# Editing a nanobody against a DUF2513 protein

The target, a DUF2513 domain-containing protein from Bacteroidales: MITSKTQAAIAVLNDIYAGGDIIRADACQLTEQDMDILLSKLLSAGLIKLSDKGDSRDIQVYSPARDSSDVSLLDILEATGEHLDCNHPTTEEFHMRYGKAAQKLGIVNYITREYLKEIKLFEL

The starting nanobody: QVQLQESGGGLVQAGGSLRLSCAASGRDSNFIAMGWFRQAPGKEREFVAAVLWLSGKTYNADSVKGRFTISRDNAKNTVSLQMNSLKPEDTAVYYCAAFELNLSSGEPTVYWGQGTQVTVSS

Here is the predicted structure of the unmutated complex.
């Protein structure tokens, strides 16, 4: 089960990407402070951007920074600070690391990250 | 609670082929991937190949690229490894692995099979 912080991020992102109506985000019952922190993290991660109007705490002043098909569950977990205990290996790093009988734990984390990249915002 | 049953190991001459299979059973599980590792005598267990369960994207270790092909059958919860052009260096115990992910904790869990011996004679 996804944690409440990640669930809130998904709800906020879906509201922003669906045109800004506040539907799912209200169900998360975030405090104003927690909402400000969450929006700041999503902004910093490049998942949302500010439009030219309004209070930065107002979810309706944000717009998508990407196509919804380009936002993965991995992107959301990294933005919220809930990520797996591994670096972001490339395919070449994967082959170098595990072609030398490398650490089993590193391959598990690599495969897990590849799976999370396949889950997109529009599927959530 | 996931149980993995390997089959298809054995003795084969160099240049030959074998097909390993691994069936997963037990309670319904949301695998994110399945794969194969191997361990030769006196060596660390090493990665061979994996397949992402939903997309079917595959990953092979460099040492077996072009010779081994991993495939999946979602309906049967099985993964297979077609091993061609076998070399004596491929001699090892081959272990099936299934990967699960607890999204609440972010902790992956790996289930292991008991292993099946593959011996390639020169």

The site centres on the target's helix from Ile107 to Glu118, which offers hydrophobic side chains and the acidic Glu114 and Glu118. Nearby lie its N-terminus and the loop around Leu84. The binder approaches with its three CDR loops and framework residues Phe37 and Phe47.

Nothing here is measured: structures are predicted, and each effect on binding is a computed judgement of the modelled interface. Numbering runs sequentially along each chain, not by an antibody scheme. All edits are to the binder, and the starting nanobody is the first running best.

## Isoleucine 32 to glutamate, tyrosine 59 to glutamine, serine 104 to asparagine

Problem: Binder Ile32 rests against target Thr112 and Tyr115. Tyr59 covers target Tyr110, Ile111 and Glu114, hydrogen bonding to the last, and Ser104 hydrogen bonds to target Met1. How does a more polar set fare?

Solution: It scores below the running best, with no reliable placement. Losing two hydrophobic surfaces may be responsible.

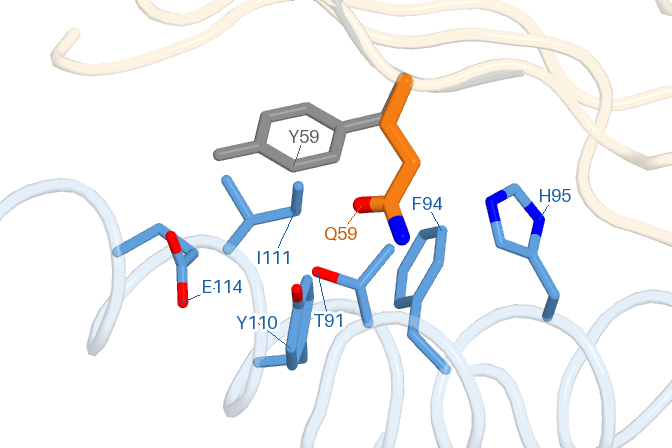
Tyrosine 59 to glutamine, overlaid on the earlier pose near target Tyr110, Ile111 and Glu114, with the old side chain gray, the new orange and target residues blue. Each close-up shows one of several predicted models, with close polar atoms joined by dashes; the text goes by what most predictions agree on, which may be fewer bonds.

## Isoleucine 32 to threonine, phenylalanine 99 to alanine, valine 110 to phenylalanine

Problem: Binder Ile32 meets target Thr112 and Tyr115, while Phe99 and Val110 flank target Val108. What happens when their bulk is redistributed?

Solution: The variant scores below the running best, and its pose is uncertain. A ring at 110 may not compensate for shrinking the other two.

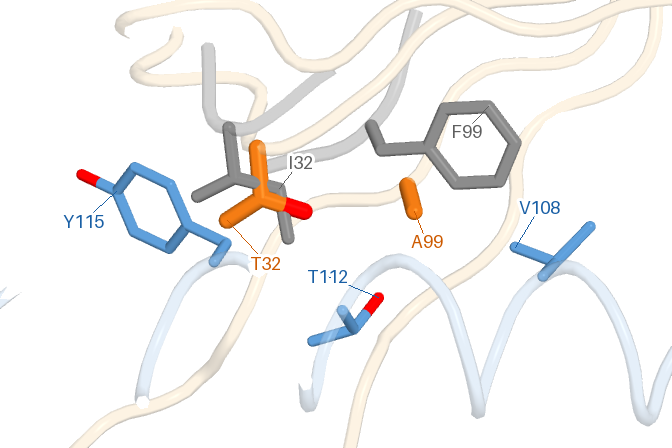
Isoleucine 32 to threonine and phenylalanine 99 to alanine, with target Val108, Thr112 and Tyr115.

## Leucine 52 to tryptophan, lysine 57 to arginine, serine 104 to asparagine

Problem: Binder Leu52 lies against target Glu114, Lys57 forms a salt bridge with it, and Ser104 bonds to target Met1. Do larger side chains suit these spots?

Solution: This scores far below the running best. No dependable pose emerges, so crowding around target Glu114 is only a guess.

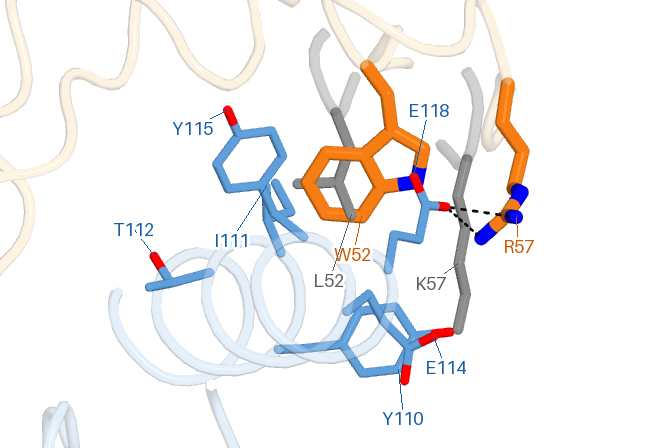
Leucine 52 to tryptophan and lysine 57 to arginine, near target Glu114, Tyr115 and Glu118.

## Leucine 52 to phenylalanine, phenylalanine 99 to proline, serine 104 to aspartate

Problem: These binder positions touch target Glu114, Val108 and Met1, respectively. What do a ring, a proline and an acid do there?

Solution: The result scores far below the running best and cannot be placed confidently. Proline may distort CDR3, or position 52 may lack room for a ring.

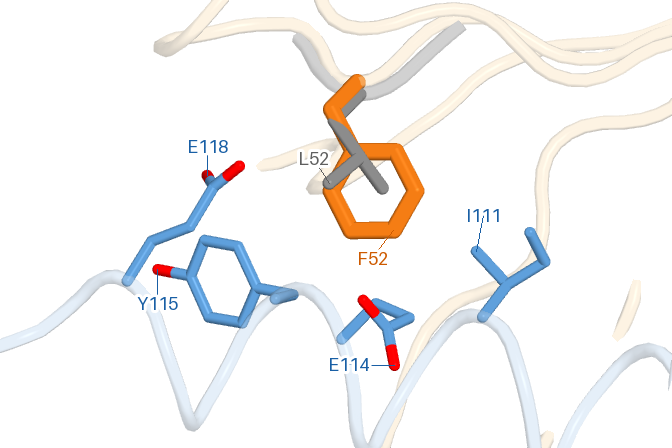
Leucine 52 to phenylalanine, overlaid on the earlier pose near target Ile111, Glu114 and Tyr115.

## Leucine 101 to isoleucine

Problem: Binder Leu101 nestles among target Thr112, Tyr115 and Leu116. Does it matter where the side chain branches?

Solution: Isoleucine scores below the running best and leaves the pose uncertain. Since size and hydrophobicity are unchanged, leucine's shape probably matters.

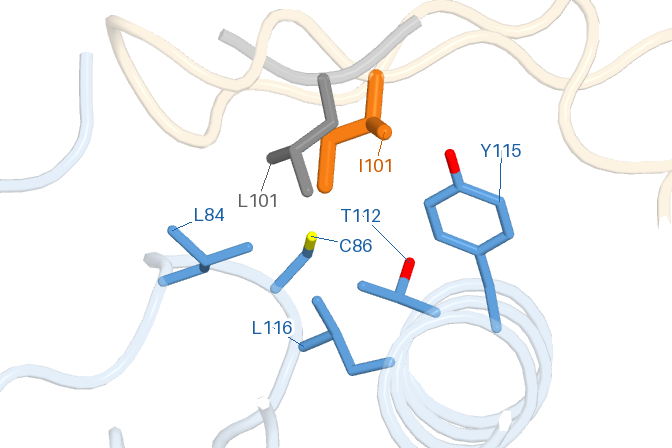
Leucine 101 to isoleucine, with target Thr112, Tyr115 and Leu116.

## Serine 105 to threonine

Problem: Binder Ser105 only grazes target Met1. What does an extra methyl group do?

Solution: The variant scores level with the running best and is not kept. Threonine's contact is just as faint, suggesting a peripheral position.

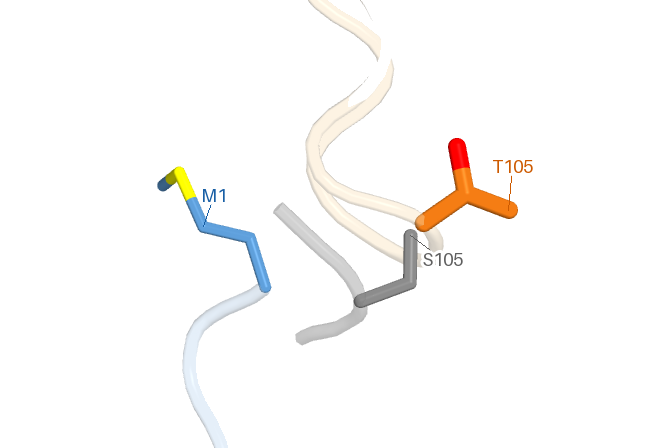
Serine 105 to threonine, beside target Met1.

## Leucine 54 to arginine, leucine 103 to isoleucine, glycine 106 to leucine

Problem: All three make marginal contact: binder Leu54 with target Tyr115, Leu103 with target Met1, Ile2 and Leu116, and Gly106 with target Leu84. How do the replacements compare?

Solution: Together they score above the running best, and all are carried forward. Arg54 reaches target Ile119 and forms a salt bridge with target Glu123. Ile103 meets target Ile2, and Leu106 lies against target Leu77 and Leu84. Charge pairing and added hydrophobic burial could both contribute.

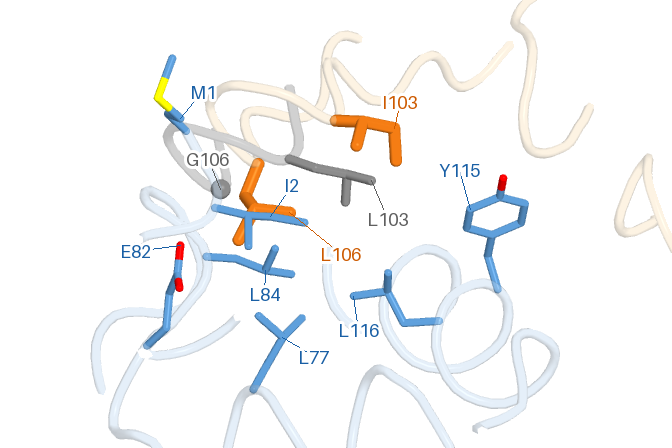
Glycine 106 to leucine and leucine 103 to isoleucine, with target Ile2, Leu77 and Leu84.

## Leucine 52 to valine, tyrosine 59 to leucine, isoleucine 103 to valine

Problem: Binder Leu52 now contacts target Glu114 and Glu118, Tyr59 spans target Tyr110, Ile111 and Glu114, and Ile103 touches target Ile2. What follows from trimming each?

Solution: The trimmed variant scores below the running best. Both valines merely brush the target, while Leu59 retains only target Tyr110 and cannot make tyrosine's hydrogen bond. Binder Phe37, Arg54 and Val110 also lose contacts, suggesting a looser fit.

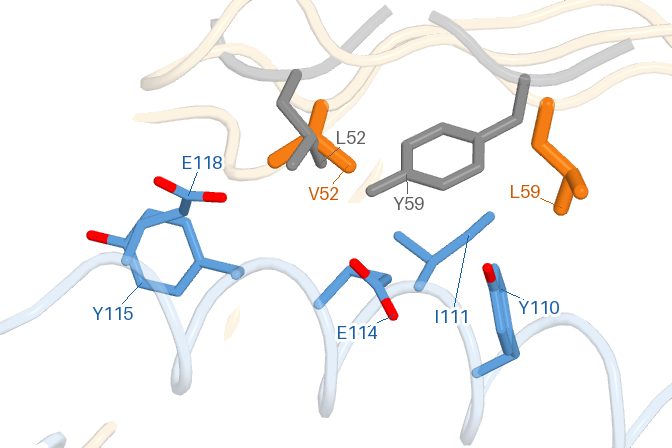
Tyrosine 59 to leucine and leucine 52 to valine, near target Tyr110, Ile111 and Glu114.

## Phenylalanine 99 to methionine, leucine 106 to histidine, glutamate 107 to lysine

Problem: Binder Phe99 covers target Val108 and Ile111, Leu106 covers target Leu77 and Leu84, and Glu107 has no lasting partner. Where does this combination land?

Solution: It scores about even with the running best, which stays. Met99 keeps both contacts. His106 trades the target leucines for target Glu82 and a backbone hydrogen bond with target Asp85, which Lys107 also touches. Gains and losses may cancel.

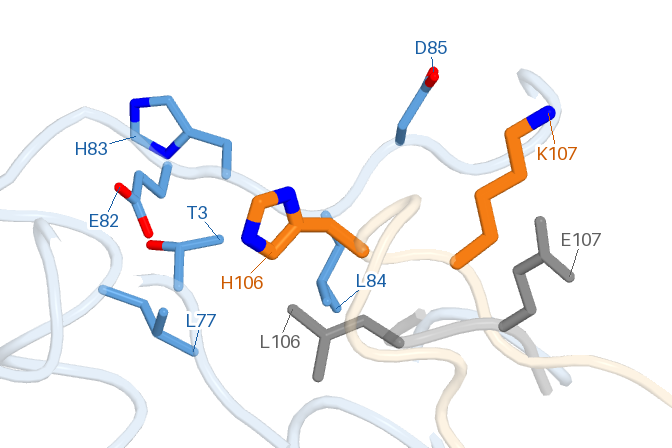
Leucine 106 to histidine and glutamate 107 to lysine, near target Glu82, Leu84 and Asp85.

## Serine 55 to leucine, isoleucine 103 to tryptophan, proline 108 to leucine

Problem: Binder Ser55 hydrogen bonds to target Glu118, Ile103 touches target Ile2, and Pro108 meets target Cys86 and Val108. What does more hydrophobic bulk do?

Solution: The variant scores on a par with the running best and is set aside. Trp103 reaches target Met1, Leu73, Tyr115 and Leu116, and Leu108 swaps target Cys86 for Thr112. Leu55 touches target Glu118 without bonding, and binder Tyr59 and Leu101 lose some contact, perhaps offsetting the added surface.

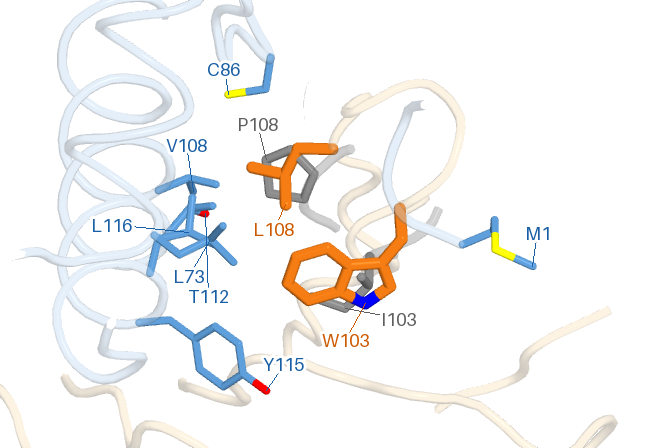
Isoleucine 103 to tryptophan and proline 108 to leucine, with target Leu73, Val108, Tyr115 and Leu116.

## Glutamate 107 to arginine

Problem: Binder Glu107 makes no steady contact. What does reversing its charge with arginine do?

Solution: Arginine scores above the running best and is kept. It forms a salt bridge with target Asp85, to which binder Leu106 gains a backbone hydrogen bond. Replacing like charges with an opposite pair probably explains the gain. The earlier lysine touched this aspartate without forming the bridge.

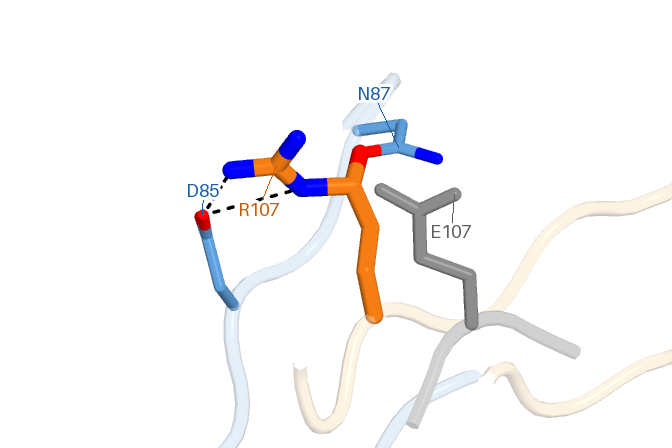
Glutamate 107 to arginine, with target Asp85 and Asn87.

## Isoleucine 32 to leucine, serine 55 to alanine, isoleucine 103 to leucine

Problem: Binder Ile32 sits against target Thr112 and Tyr115, Ser55 bonds to target Glu118, and Ile103 now only skims target Ile2, Leu73 and Leu116. How much do these small edits matter?

Solution: They score far below the running best. Leu32 adds target Ile111 and Leu103 meets target Ile2, but Ala55 cannot hydrogen bond. The pose moves, separating binder Pro108 from target Cys86 and breaking Leu106's backbone bond to target Asp85. That movement may matter more than any single contact.

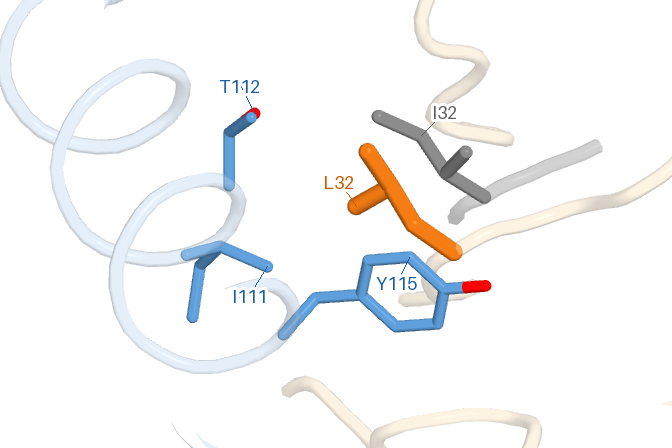
Isoleucine 32 to leucine, with target Ile111, Thr112 and Tyr115.

## Leucine 106 to phenylalanine, arginine 107 to lysine, valine 110 to phenylalanine

Problem: Binder Leu106 contacts target Leu77, Glu82 and Leu84, and both it and Arg107 bond to target Asp85. Val110 touches target Val108. How do two rings and a different base fare?

Solution: This variant scores far below the running best. Phe106 meets target Ile2 and Leu77, Phe110 keeps target Val108, and Lys107 finds no steady partner. Both bonds to target Asp85 vanish and the binder shifts, plausibly explaining the drop.

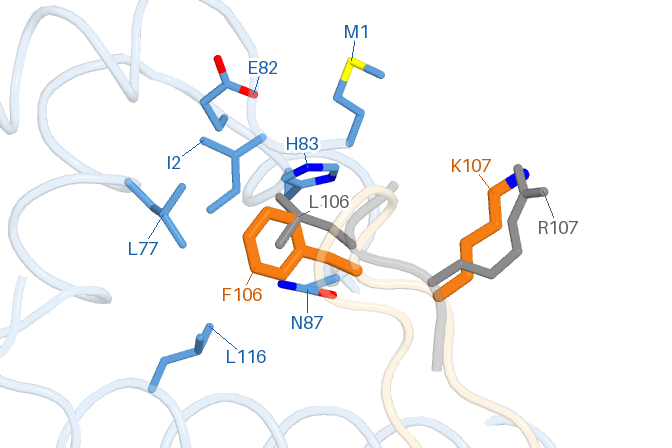
Leucine 106 to phenylalanine and arginine 107 to lysine, near target Ile2, Leu77 and Glu82.

## Serine 104 to aspartate

Problem: Binder Ser104 now has only glancing contact with target Met1. What does aspartate do alone?

Solution: It scores much like the running best and is not adopted. Asp104 touches target Met1 and hydrogen bonds to its backbone, but a bond at a probably flexible chain end may be worth little.

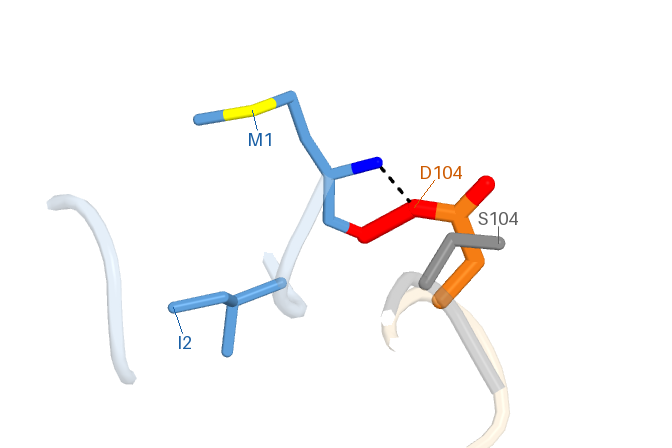
Serine 104 to aspartate, with target Met1 and Ile2.

## Serine 55 to valine, lysine 57 to proline, isoleucine 103 to glutamine

Problem: Binder Ser55 bonds to target Glu118, Lys57 pairs with target Glu114, and Ile103 skims target Ile2, Leu73 and Leu116. What happens when polar and nonpolar roles are exchanged?

Solution: The variant scores far below the running best, with no trustworthy pose. Neither valine nor proline can bond to the target's glutamates through its side chain, and proline may also bend CDR2.

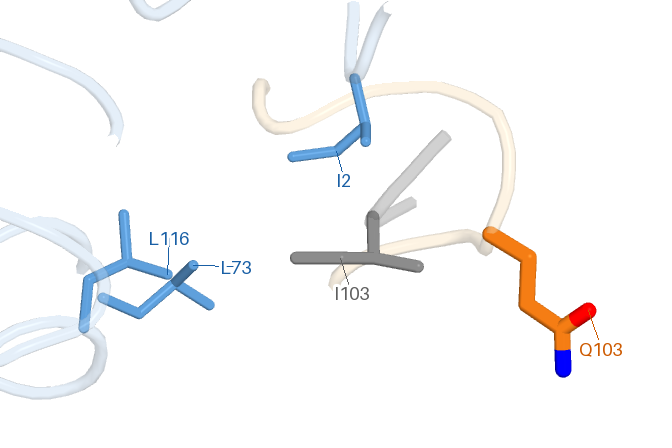
Isoleucine 103 to glutamine, overlaid on the earlier pose near target Ile2, Leu73 and Leu116.

## Phenylalanine 31 to serine, serine 104 to aspartate, valine 110 to leucine

Problem: Binder Phe31 has no stable contact, Ser104 grazes target Met1, and Val110 meets target Val108. How does this trio compare?

Solution: It scores above the running best, and all three edits are kept. Ser31 stays clear of the target, Asp104 touches target Met1, and Leu110 keeps target Val108, while binder Leu52 loses target Tyr115. Aspartate alone made no difference, so the other edits or the combination probably matter, but the contacts do not explain how.

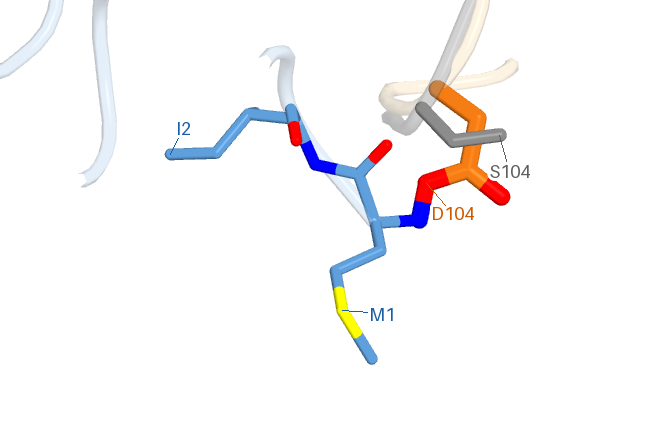
Serine 104 to aspartate, beside target Met1 and Ile2.

## The final design

The overall best: QVQLQESGGGLVQAGGSLRLSCAASGRDSNSIAMGWFRQAPGKEREFVAAVLWRSGKTYNADSVKGRFTISRDNAKNTVSLQMNSLKPEDTAVYYCAAFELNIDSLRPTLYWGQGTQVTVSS

It carries Ser31, Arg54, Ile103, Asp104, Leu106, Arg107 and Leu110. It scores far above the starting nanobody, and its predicted interface is moderately confident.

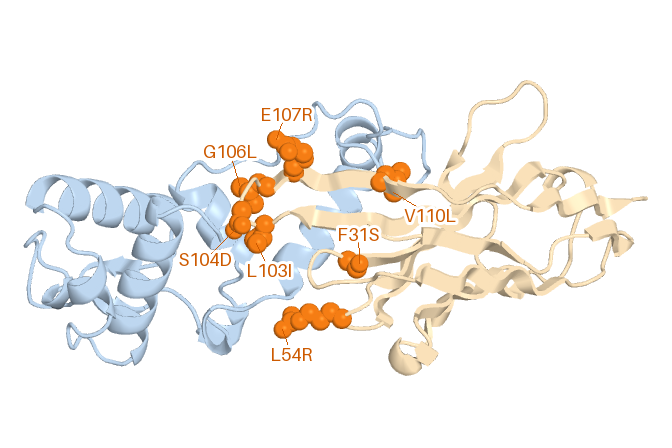
The final complex, target pale blue and binder pale orange, with side chains that differ from the start as orange spheres.

## What this target wants

The predictions favor hydrophobic cover along the target helix. Binder Phe37 and Phe47 meet target Ile107, while Phe99, Pro108 and Leu110 surround target Val108. Binder Ile32 and Leu101 share target Thr112 and Tyr115, and Leu106 extends the cover to target Leu77 and Leu84.

They also favor partners for the target's acids: binder Lys57 and Tyr59 for Glu114, Ser55 for Glu118, Arg54 for Glu123 and Arg107 for Asp85. Single edits support arginine over glutamate at binder position 107 and leucine over isoleucine at 101, while the small edits at 104 and 105 matter little alone.

Combined edits give less certain warnings. They suggest avoiding rings at binder positions 52 and 110, prolines at 57 and 99, polar residues at 32, and the loss of tyrosine at 59.